The target is the ribosomal silencing factor RsfS from an unclassified Candidatus Margulisiibacteriota bacterium.

Target sequence: MLKTEELIEIITNEAEALKANEIEVYDVSKQSNIVDYFIICSGTSNVHVESIANRISDKLREVHEKVSLDGTKSSKWIVIDVGPVMVHVMGVEERSKYNLEQIWKNSSIIYH

Starting minibinder: QDELDSTLETLQLFLETMMKNSGIDVDEYKKKIKKVFDKFKNSSDKDYKTLAEIAKEEFGDEELDDEEKELLEFFLIFLKILFRRLRRLERRR

Folding the sequences together gives this model.
């Protein structure tokens, strides 16, 4: 199993490679017992969201991580569950609408 | 136990945030959410399928508009993921 820092680096690098928008990493371990890191990024279309999520999950599986990927039928929102990290890949409109980042307003922000 | 309570708190926080930001009246659904969690805590099985069934019964989709239906879809995804993580923690005890 990879260290958490290595997981985050892989996830952010693959998201950047596909030009995901506004990649943010939150350390939420002091606010949650279930998740340590919340990563969020956005795509400009449902196809782009799918591509980002599939790229991340494929890379993580190549390095032998157990990855679960769940998304809406429209692919406007896909969640990747890997170790202590939960990754949200959302459409730009859906991300702005729901503003899930506000839940973690008191968390440390890690920007690559 | 503490992990279950933390999981339900996380679910409630996500759901209330999404409702508030979608312009949905959070107070209208608060009682239903509490009822779902209370029924689940009193159930014999503490798994994802049981909670999903209780939630579906309480919220029924025939009175939901398109936005509320989309929100329910997102919520069910979170429910599945958080309970998978909860079961992982329970195996370690």
């Amino acid at each position: 199993m990879l260290k958490t820092e290595e997981l985050i680096e892989i996830i952010t690098n693959e998201a950047e490679a596909l030009k995901a928008n506004e990649i943010e990493v939150y350390d939420v371990s002091k606010q949650s017992n279930i998740v340590d890191y919340f990563i969020i990024c956005s795509g400009t279309s449902n196809v782009h969201v799918e591509s980002i999520a599939n790229r991340i999950s494929d890379k993580l599986r190549e390095v032998h991580e157990k990855v679960s990927l769940d998304g809406t039928k429209s692919s406007k929102w896909i969640v990747i569950d890997v170790g202590p990290v939960m990754v949200h890949v959302m459409g730009v409109e859906e991300r702005s609408k729901y503003n899930l980042e506000q839940i973690w307003k008191n968390s440390s922000i890690i920007y690559h | 136990q503490d992990e279950l309570d933390s999981t339900l708190e996380t679910l409630q926080l996500f759901l209330e945030t999404m409702m508030k930001n979608s312009g949905i009246d959070v107070d209208e659904y608060k009682k239903k959410i509490k009822k779902v969690f209370d029924k689940f805590k009193n159930s014999s099985d503490k798994d994802y399928k049981t909670l999903a069934e209780i939630a579906k019964e309480e919220f029924g989709d025939e009175e939901l508009d398109d936005e509320e239906k989309e929100l329910l879809e997102f919520f069910l995804i979170f429910l599945k993921i958080l309970f998978r993580r909860l079961r992982r923690l329970e195996r370690r005890r």

Nothing here is measured in an assay: every structure and every effect on binding is a model's prediction.

Q: Round 1 introduces Ser6Val/Phe14Glu/Glu67Val/Leu71Met into the binder. In helix 1, Ser6 grazes target Asn33 and Ile34, and Phe14 nestles against target Phe38, Ile103 and Trp104. In helix 4, Glu67 forms a salt bridge with target Lys97, and Leu71 brushes target Tyr98. What happens to binding?

A: Predicted binding decreases, so the starting sequence remains the working design. Met71 settles against target Tyr98, but Val6 has no steady partner, Val67 cannot make the salt bridge, and Glu14 keeps only target Ile103. A charge in that hydrophobic patch is one likely cost.

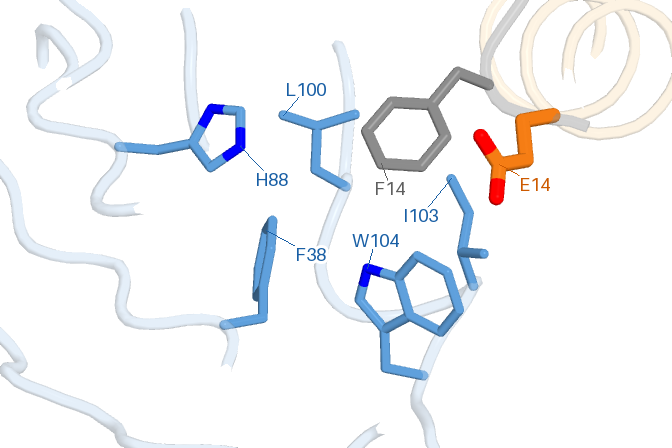
Phe14Glu, with the old side chain in gray, the new one in orange, and target residues including Phe38, Ile103 and Trp104 in blue. Throughout, dashed lines are the polar contacts of just the one model drawn; a bond that most other predictions lack is treated as absent in the text.

Q: Binder Thr17 rests against target Gln102 and Ile103, and binder Phe74 against target Thr72, Trp77 and Tyr98. Which way does affinity move with Thr17Ile/Phe74Tyr in round 2?

A: Predicted affinity stays about level, and the working design is unchanged. Both new side chains keep the same partners, suggesting that the added hydrophobicity and hydroxyl find little to exploit.

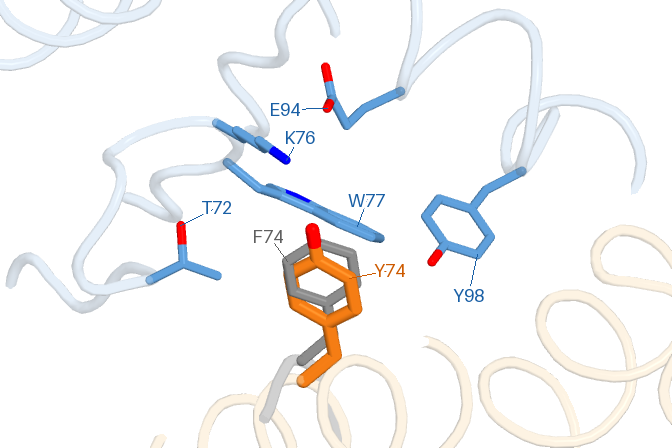
Phe74Tyr beside target Thr72, Trp77 and Tyr98.

Q: Round 3 brings Ser6Glu/Phe78Asn. Ser6 only skims target Asn33 and Ile34, whereas Phe78, in helix 4, lies against the target's strand residues Trp77, Met86 and His88. Does this variant qualify as an improvement?

A: It qualifies; predicted binding goes up, and both mutations are kept. Glu6 hydrogen-bonds to Ser32 and Asn33 in a target loop, while Asn78 makes only light contact. The longer reach at position 6 may outweigh the lost aromatic packing, though neither mutation is tested alone.

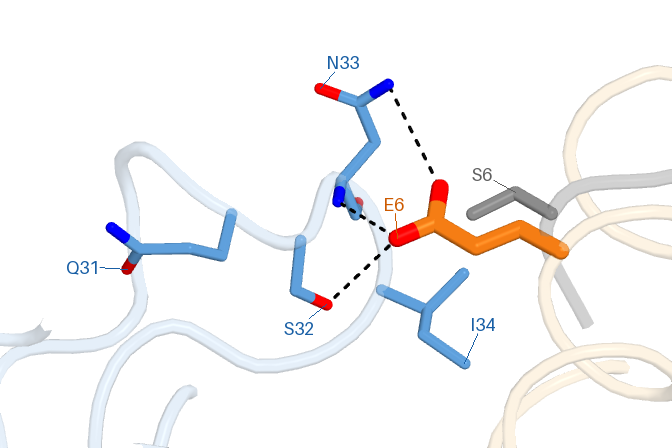
Ser6Glu beside target Ser32, Asn33 and Ile34.

Q: Round 4 tries Thr7Asp/Phe74Asp/Ile77Leu/Arg85Ile. Thr7 grazes target Ile34, Phe74 leans on target Trp77 and Tyr98, and Ile77 covers target Asp70 through Thr72. Arg85 pairs with target Asp81 and hydrogen-bonds to the target backbone at Ile34 and Gly83. Has binding improved over the working design?

A: No, predicted binding has declined sharply, and the variant is dropped. It has no reliable placement on the target, so its contacts are unknown. Losing both an aromatic ring and arginine's polar network may be too much.

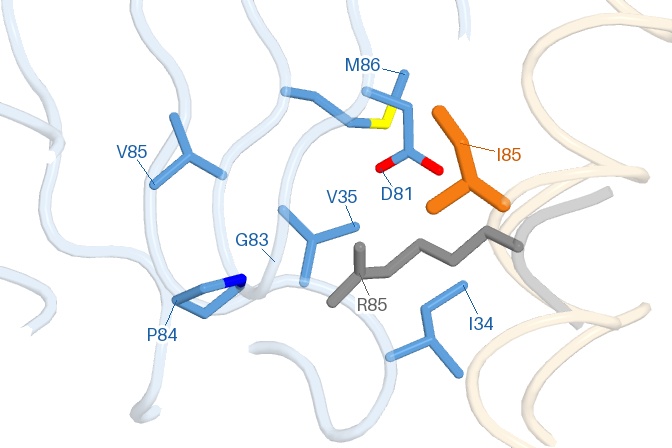
Arg85Ile overlaid on the earlier design's pose, near target Ile34, Asp81 and Gly83.

Q: Binder Glu67 sits against Lys97 in a target helix, forming a salt bridge. If we introduce Glu67Gln in round 5, should we expect an improvement?

A: No, expect a decline; Glu67 stays. Gln67 makes only glancing contact with target Lys97. Because glutamine is similar in size but neutral, the missing charge is the likely cause.

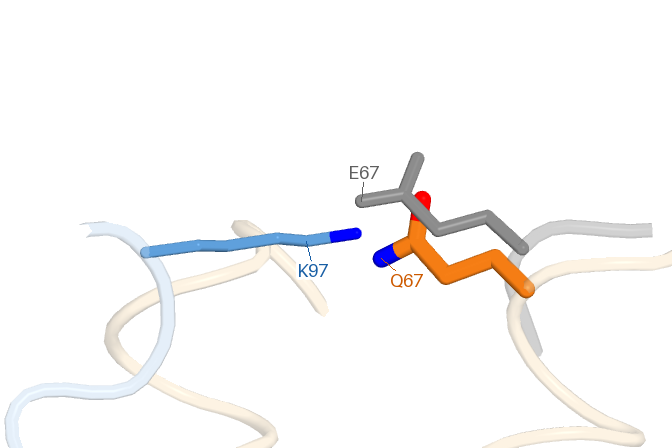
Glu67Gln beside target Lys97.

Q: Binder Ser22, in helix 1, lightly touches target Lys97 and Tyr98. Would Ser22Ala in round 6 raise or lower binding?

A: Neither; predicted binding is about the same, and the mutation is not kept. Ala22 rests on target Tyr98, but so small a contact apparently adds little.

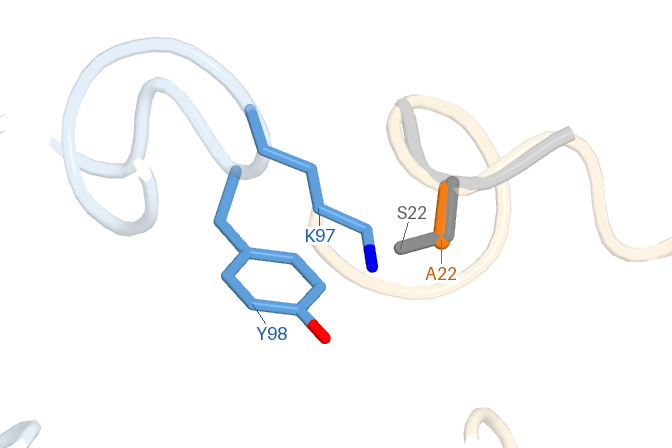
Ser22Ala beside target Lys97 and Tyr98.

Q: Round 7 introduces Glu73Asp/Asn78Glu in helix 4. Glu73 touches target Thr72 and hydrogen-bonds to the backbone of target Lys73, while Asn78 skims target Trp77, Val79 and His88. What happens to binding?

A: Modelled binding decreases, and the pair is discarded. The shorter Asp73 keeps target Thr72 but loses the hydrogen bond. Glu78 brings a charge near the target's hydrophobic Val79 and Met86 without forming a salt bridge. Either could hurt.

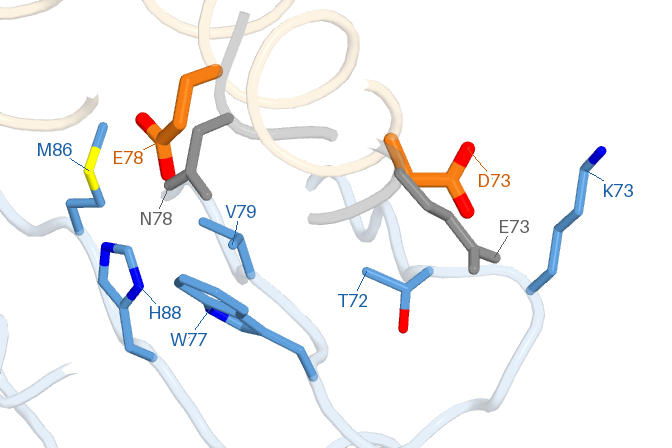
Glu73Asp/Asn78Glu with target Thr72, Lys73, Val79 and Met86.

Q: Round 8 makes Glu6Gln/Phe14Asn/Leu71Ser/Phe74Trp. Glu6 hydrogen-bonds to target Ser32 and Asn33, Phe14 fits against target Leu100, Ile103 and Trp104, and Leu71 and Phe74 share target Tyr98. Which way does affinity move?

A: Steeply downward in the prediction, so the working design stands. No dependable bound structure emerges. Two hydrophobic contacts turn polar while another grows bulkier, which plausibly disturbs packing on both helices.

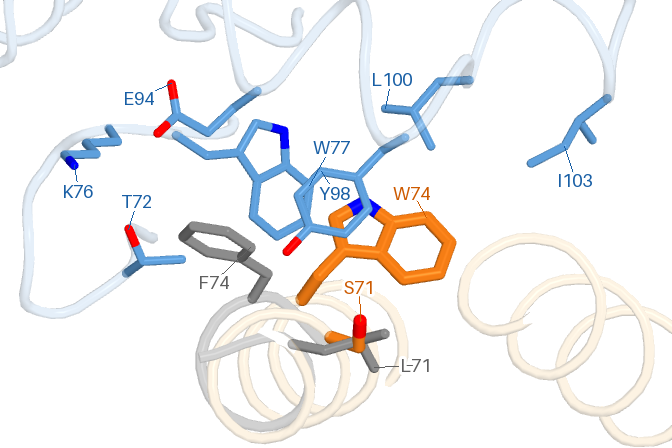
Phe74Trp/Leu71Ser near target Trp77, Tyr98 and Leu100.

Q: Round 9 tries Glu6Asp/Phe14His/Leu71Thr/Arg84His. The first three positions start with the contacts just described, and Arg84 hydrogen-bonds to target Ser68 and pairs with target Asp70. If only improvements are worth keeping, does this qualify?

A: It doesn't; predicted binding falls a long way. The binder cannot be placed with confidence. Shorter reach at positions 6 and 84 and less hydrophobic surface at 14 and 71 could all contribute.

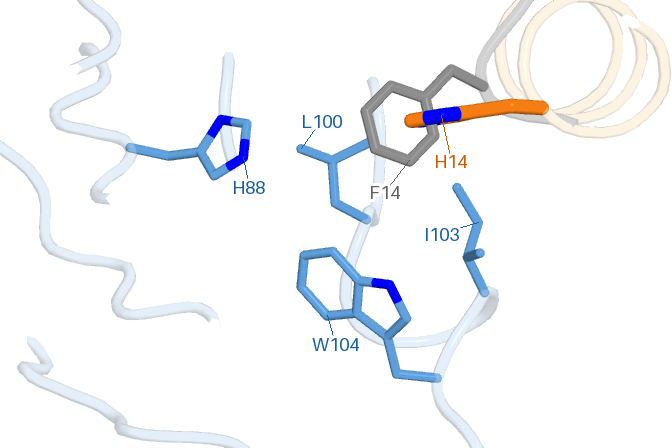
Phe14His near target Leu100, Ile103 and Trp104.

Q: Binder Phe74 contacts target Thr72, Lys76, Trp77, Glu94 and Tyr98. With Phe74His alone in round 10, has binding improved?

A: Yes, predicted binding has improved, and His74 joins the working design. It keeps only target Trp77 and Tyr98, while binder Glu67 loses its salt bridge and binder Glu73 its contacts. These losses don't explain the gain, though a smaller, polar ring may better suit a site bordered by charges.

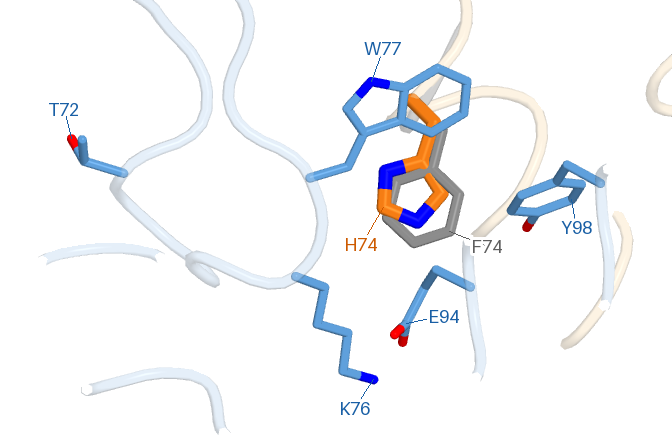
Phe74His among target Lys76, Trp77, Glu94 and Tyr98.

Q: Binder Asn78 brushes the target's strands, while binder Arg85 holds target Asp81 and the target backbone at Ile34 and Gly83. If round 11 introduces Asn78Ala/Arg85Gly, should we expect an improvement?

A: No, expect a large decline; neither mutation is kept. The model finds no convincing complex. Glycine removes a well-connected side chain and tends to destabilize helices, making it the likelier culprit, though Ala78 may contribute.

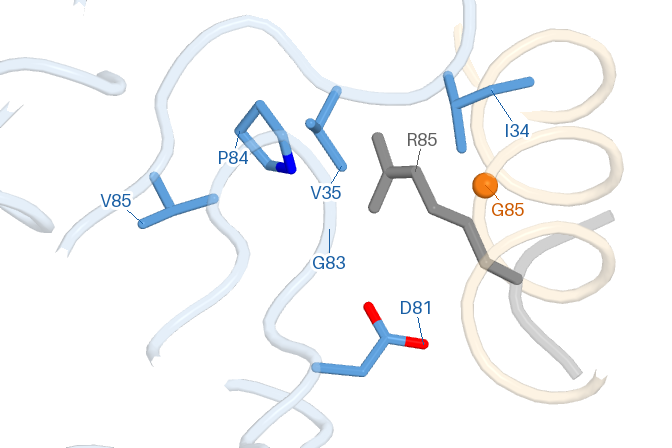
Arg85Gly near target Ile34, Asp81 and Gly83.

Q: In binder helix 1, Glu3 lies against target Ile34 and Leu13 against target Ile103. Would Glu3Phe/Leu13Trp in round 12 raise or lower binding?

A: Lower it, the model predicts, so the pair is set aside. Phe3 meets target Asn33, Trp13 still reaches only target Ile103, and binder Glu6 loses its hydrogen bond to the target backbone. The extra bulk may unsettle the helix's fit.

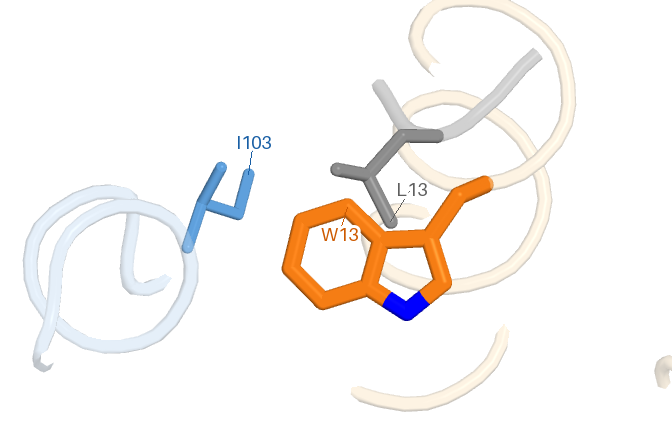
Leu13Trp beside target Ile103.

Q: Round 13 introduces Leu13Asn/Asn21Leu. Leu13 touches target Ile103, and Asn21 hydrogen-bonds to target Gln102 and the backbone of target Tyr98. What happens to binding?

A: Predicted binding decreases greatly, leaving the working design as it is. Without a trustworthy pose, we can only infer a mismatch: a polar group now faces a hydrophobic partner, and a hydrocarbon faces hydrogen-bonding groups.

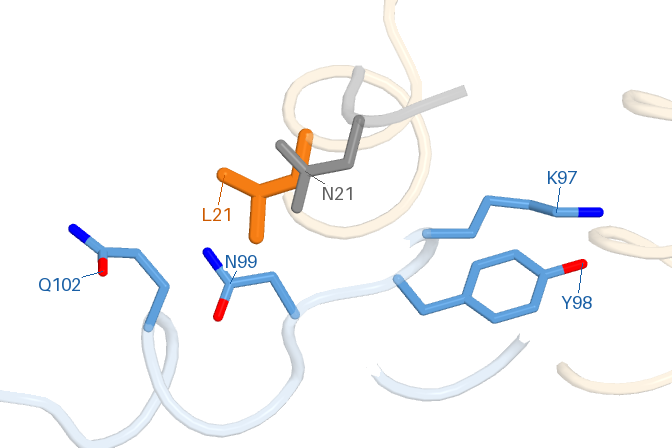
Asn21Leu near target Tyr98 and Gln102.

Q: Binder Glu3 touches target Ile34. Binder Arg88, in helix 4, pairs with target Asp81 and hydrogen-bonds to the backbone of target Gly83. Which way does affinity move with Glu3Gln/Arg88Glu in round 14?

A: Hardly anywhere in the prediction, and the pair is not adopted. Gln3 keeps target Ile34, while Glu88 finds a salt bridge with target Lys66. That new partner may offset the losses from reversing the charge.

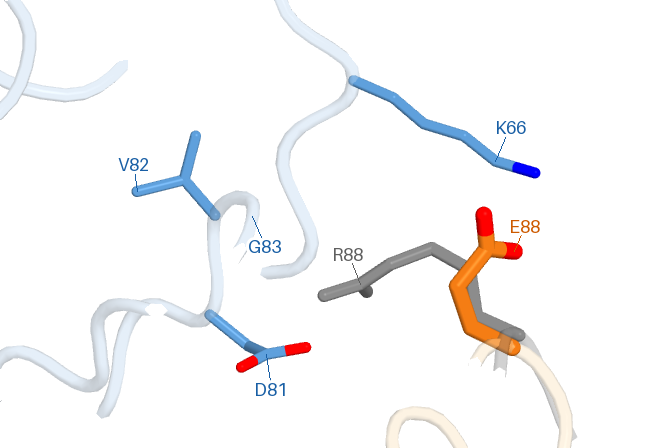
Arg88Glu with target Lys66, Asp81 and Gly83.

Q: Round 15 brings Glu3Phe/Leu89Lys. Glu3 and Leu89, near opposite ends of the binder chain, both rest on target Ile34. Does this variant earn a place?

A: It does; computed binding goes up, and both mutations carry forward. Phe3 covers target Asn33 and Ile34. Lys89 hydrogen-bonds to the backbone of target Asn33 and forms a salt bridge with target Asp36, which binder Arg85 now also reaches. These polar links plausibly help. Phe3 also appears in round 12's decline, so its companion mutation seems to matter.

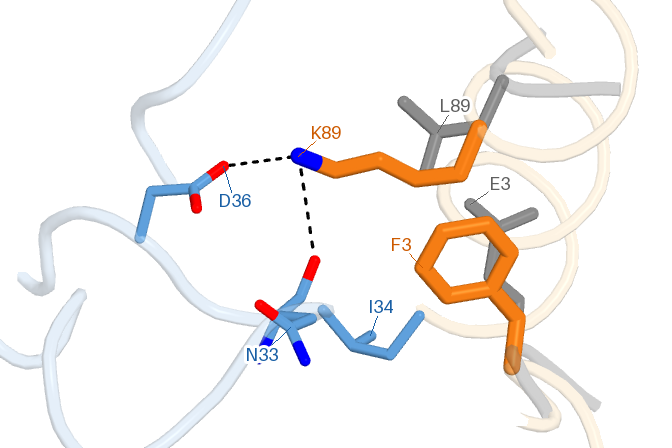
Leu89Lys/Glu3Phe around target Asn33, Ile34 and Asp36.

Q: Binder Phe14 sits against target Leu100, Ile103 and Trp104. In round 16, does the Phe14Thr version bind better than the working design?

A: No, predicted binding declines, and Phe14 stays. Thr14 only grazes target Leu100 and Ile103, and the salt bridges to target Asp36 disappear. This single mutation suggests that the patch needs a large hydrophobic side chain, consistent with the variants carrying glutamate, asparagine or histidine here.

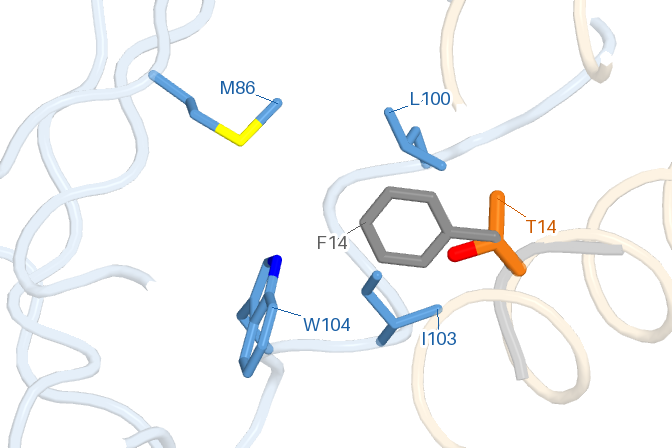
Phe14Thr near target Leu100, Ile103 and Trp104.

Q: Round 17 makes Thr10Leu/Asn21Ser/Ile81Val/Arg85Phe. Thr10 skims target Val35, Asn21 hydrogen-bonds to target Tyr98 and Gln102, and Ile81 touches target Val79 and Asp81. Arg85 bonds to the target backbone and pairs with target Asp36 and Asp81. Should we expect an improvement?

A: Yes, improvement is expected, and all four enter the working design. Leu10 reaches target Trp104, Ser21 keeps the backbone bond to target Tyr98, and Val81 meets target Asp70, Val79 and Met86. Phe85 lies against target Val35, Asp81, Pro84, Val85 and Met86, while binder Arg84 gains salt bridges to target Asp70 and Asp81.

Broad ring packing, with a neighbor supplying the charge, may replace arginine's network in a way the isoleucine and glycine variants do not. No single mutation can be credited.

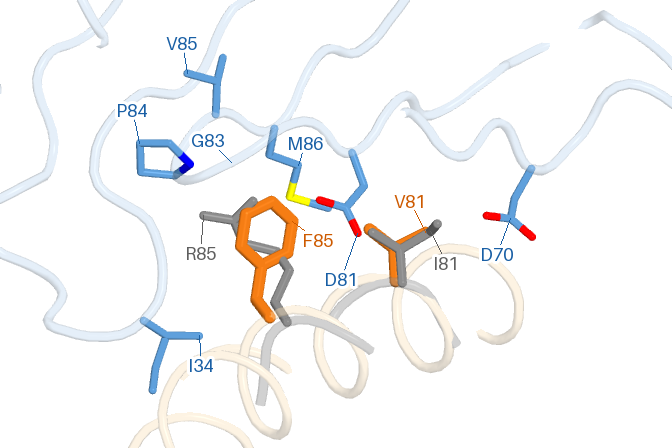
Arg85Phe/Ile81Val near target Asp70, Asp81, Pro84 and Met86.

Q: Binder Glu73, within helix 4, now has no steady contact with the target. Would Glu73Pro in round 18 raise or lower binding?

A: Lower it greatly, according to the model, so Glu73 stays. Pro73 just brushes target Asp70, the pose shifts, and binder Glu70 loses its salt bridge to target Lys76. Proline lacks the backbone amide hydrogen a helix uses, so it probably distorts this one.

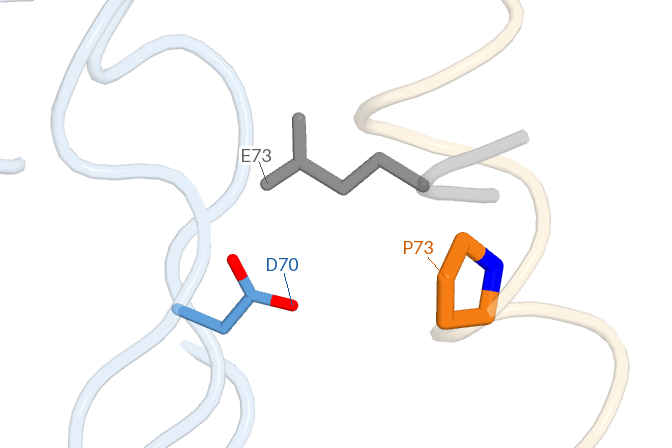
Glu73Pro near target Asp70, with the old binder overlaid on the new pose.

Q: Round 19 introduces Ser22Ala/Leu72Phe. Ser22 now rests on target Lys97 and Tyr98, with a backbone-to-backbone hydrogen bond to the former. Leu72, in helix 4, has no steady target partner. What happens to binding?

A: Predicted binding stays about level, and neither mutation is kept. Ala22 preserves those contacts, probably because they need no hydroxyl, and Phe72 finds no lasting partner either.

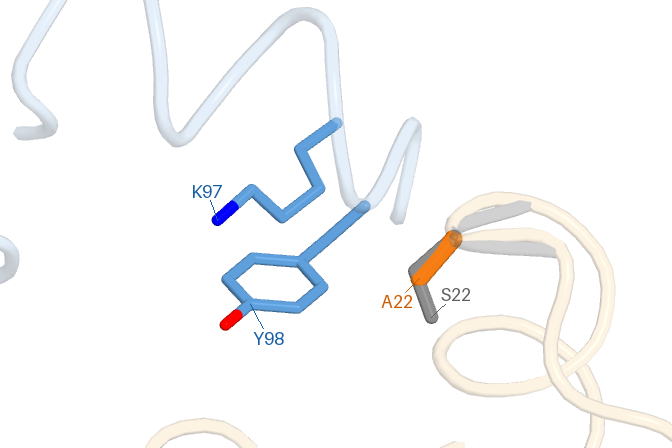
Ser22Ala next to target Lys97 and Tyr98.

The best design overall comes from round 17 and is predicted to bind far better than the start. It carries Glu3Phe/Ser6Glu/Thr10Leu/Asn21Ser/Phe74His/Phe78Asn/Ile81Val/Arg85Phe/Leu89Lys.

Final sequence: QDFLDETLELLQLFLETMMKSSGIDVDEYKKKIKKVFDKFKNSSDKDYKTLAEIAKEEFGDEELDDEEKELLEHFLINLKVLFRFLRRKERRR

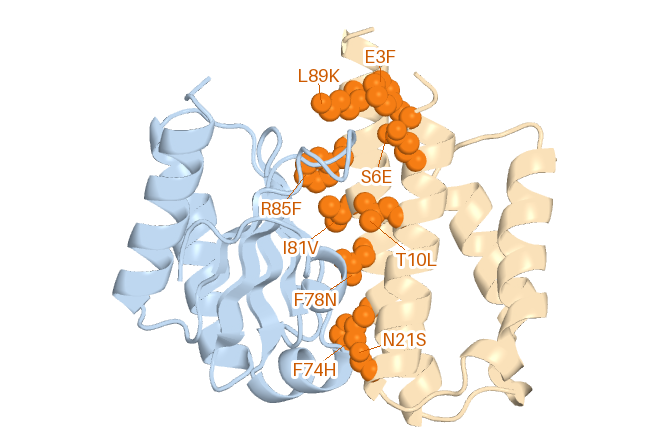
The final complex, with the target in pale blue, the binder in pale orange, and side chains that differ from the start as orange spheres.

On binder helix 1, the predictions favor hydrophobic side chains at 10, 13 and 14 against the target's Leu100, Ile103 and Trp104 patch, with the clearest evidence for phenylalanine at 14. They also favor a small hydrogen-bonding residue at 21 for the backbone of target Tyr98. The target loop around Asn33 and Ile34 suits binder Phe3, Glu6 and, from helix 4, Lys89, although each arrives alongside another mutation.

Along helix 4, the predictions favor histidine at 74 against target Trp77 and Tyr98. The best combination also has asparagine at 78, a compact hydrophobic residue at 81 and an aromatic ring at 85, with positive charges at 80, 84 and 88 facing target Asp70 and Asp81. The predictions argue against small or polar residues at 14, proline within helix 4, and stripping position 85 without replacing its contacts. Neutralizing binder Glu67 is also disfavored, at least while it pairs with target Lys97.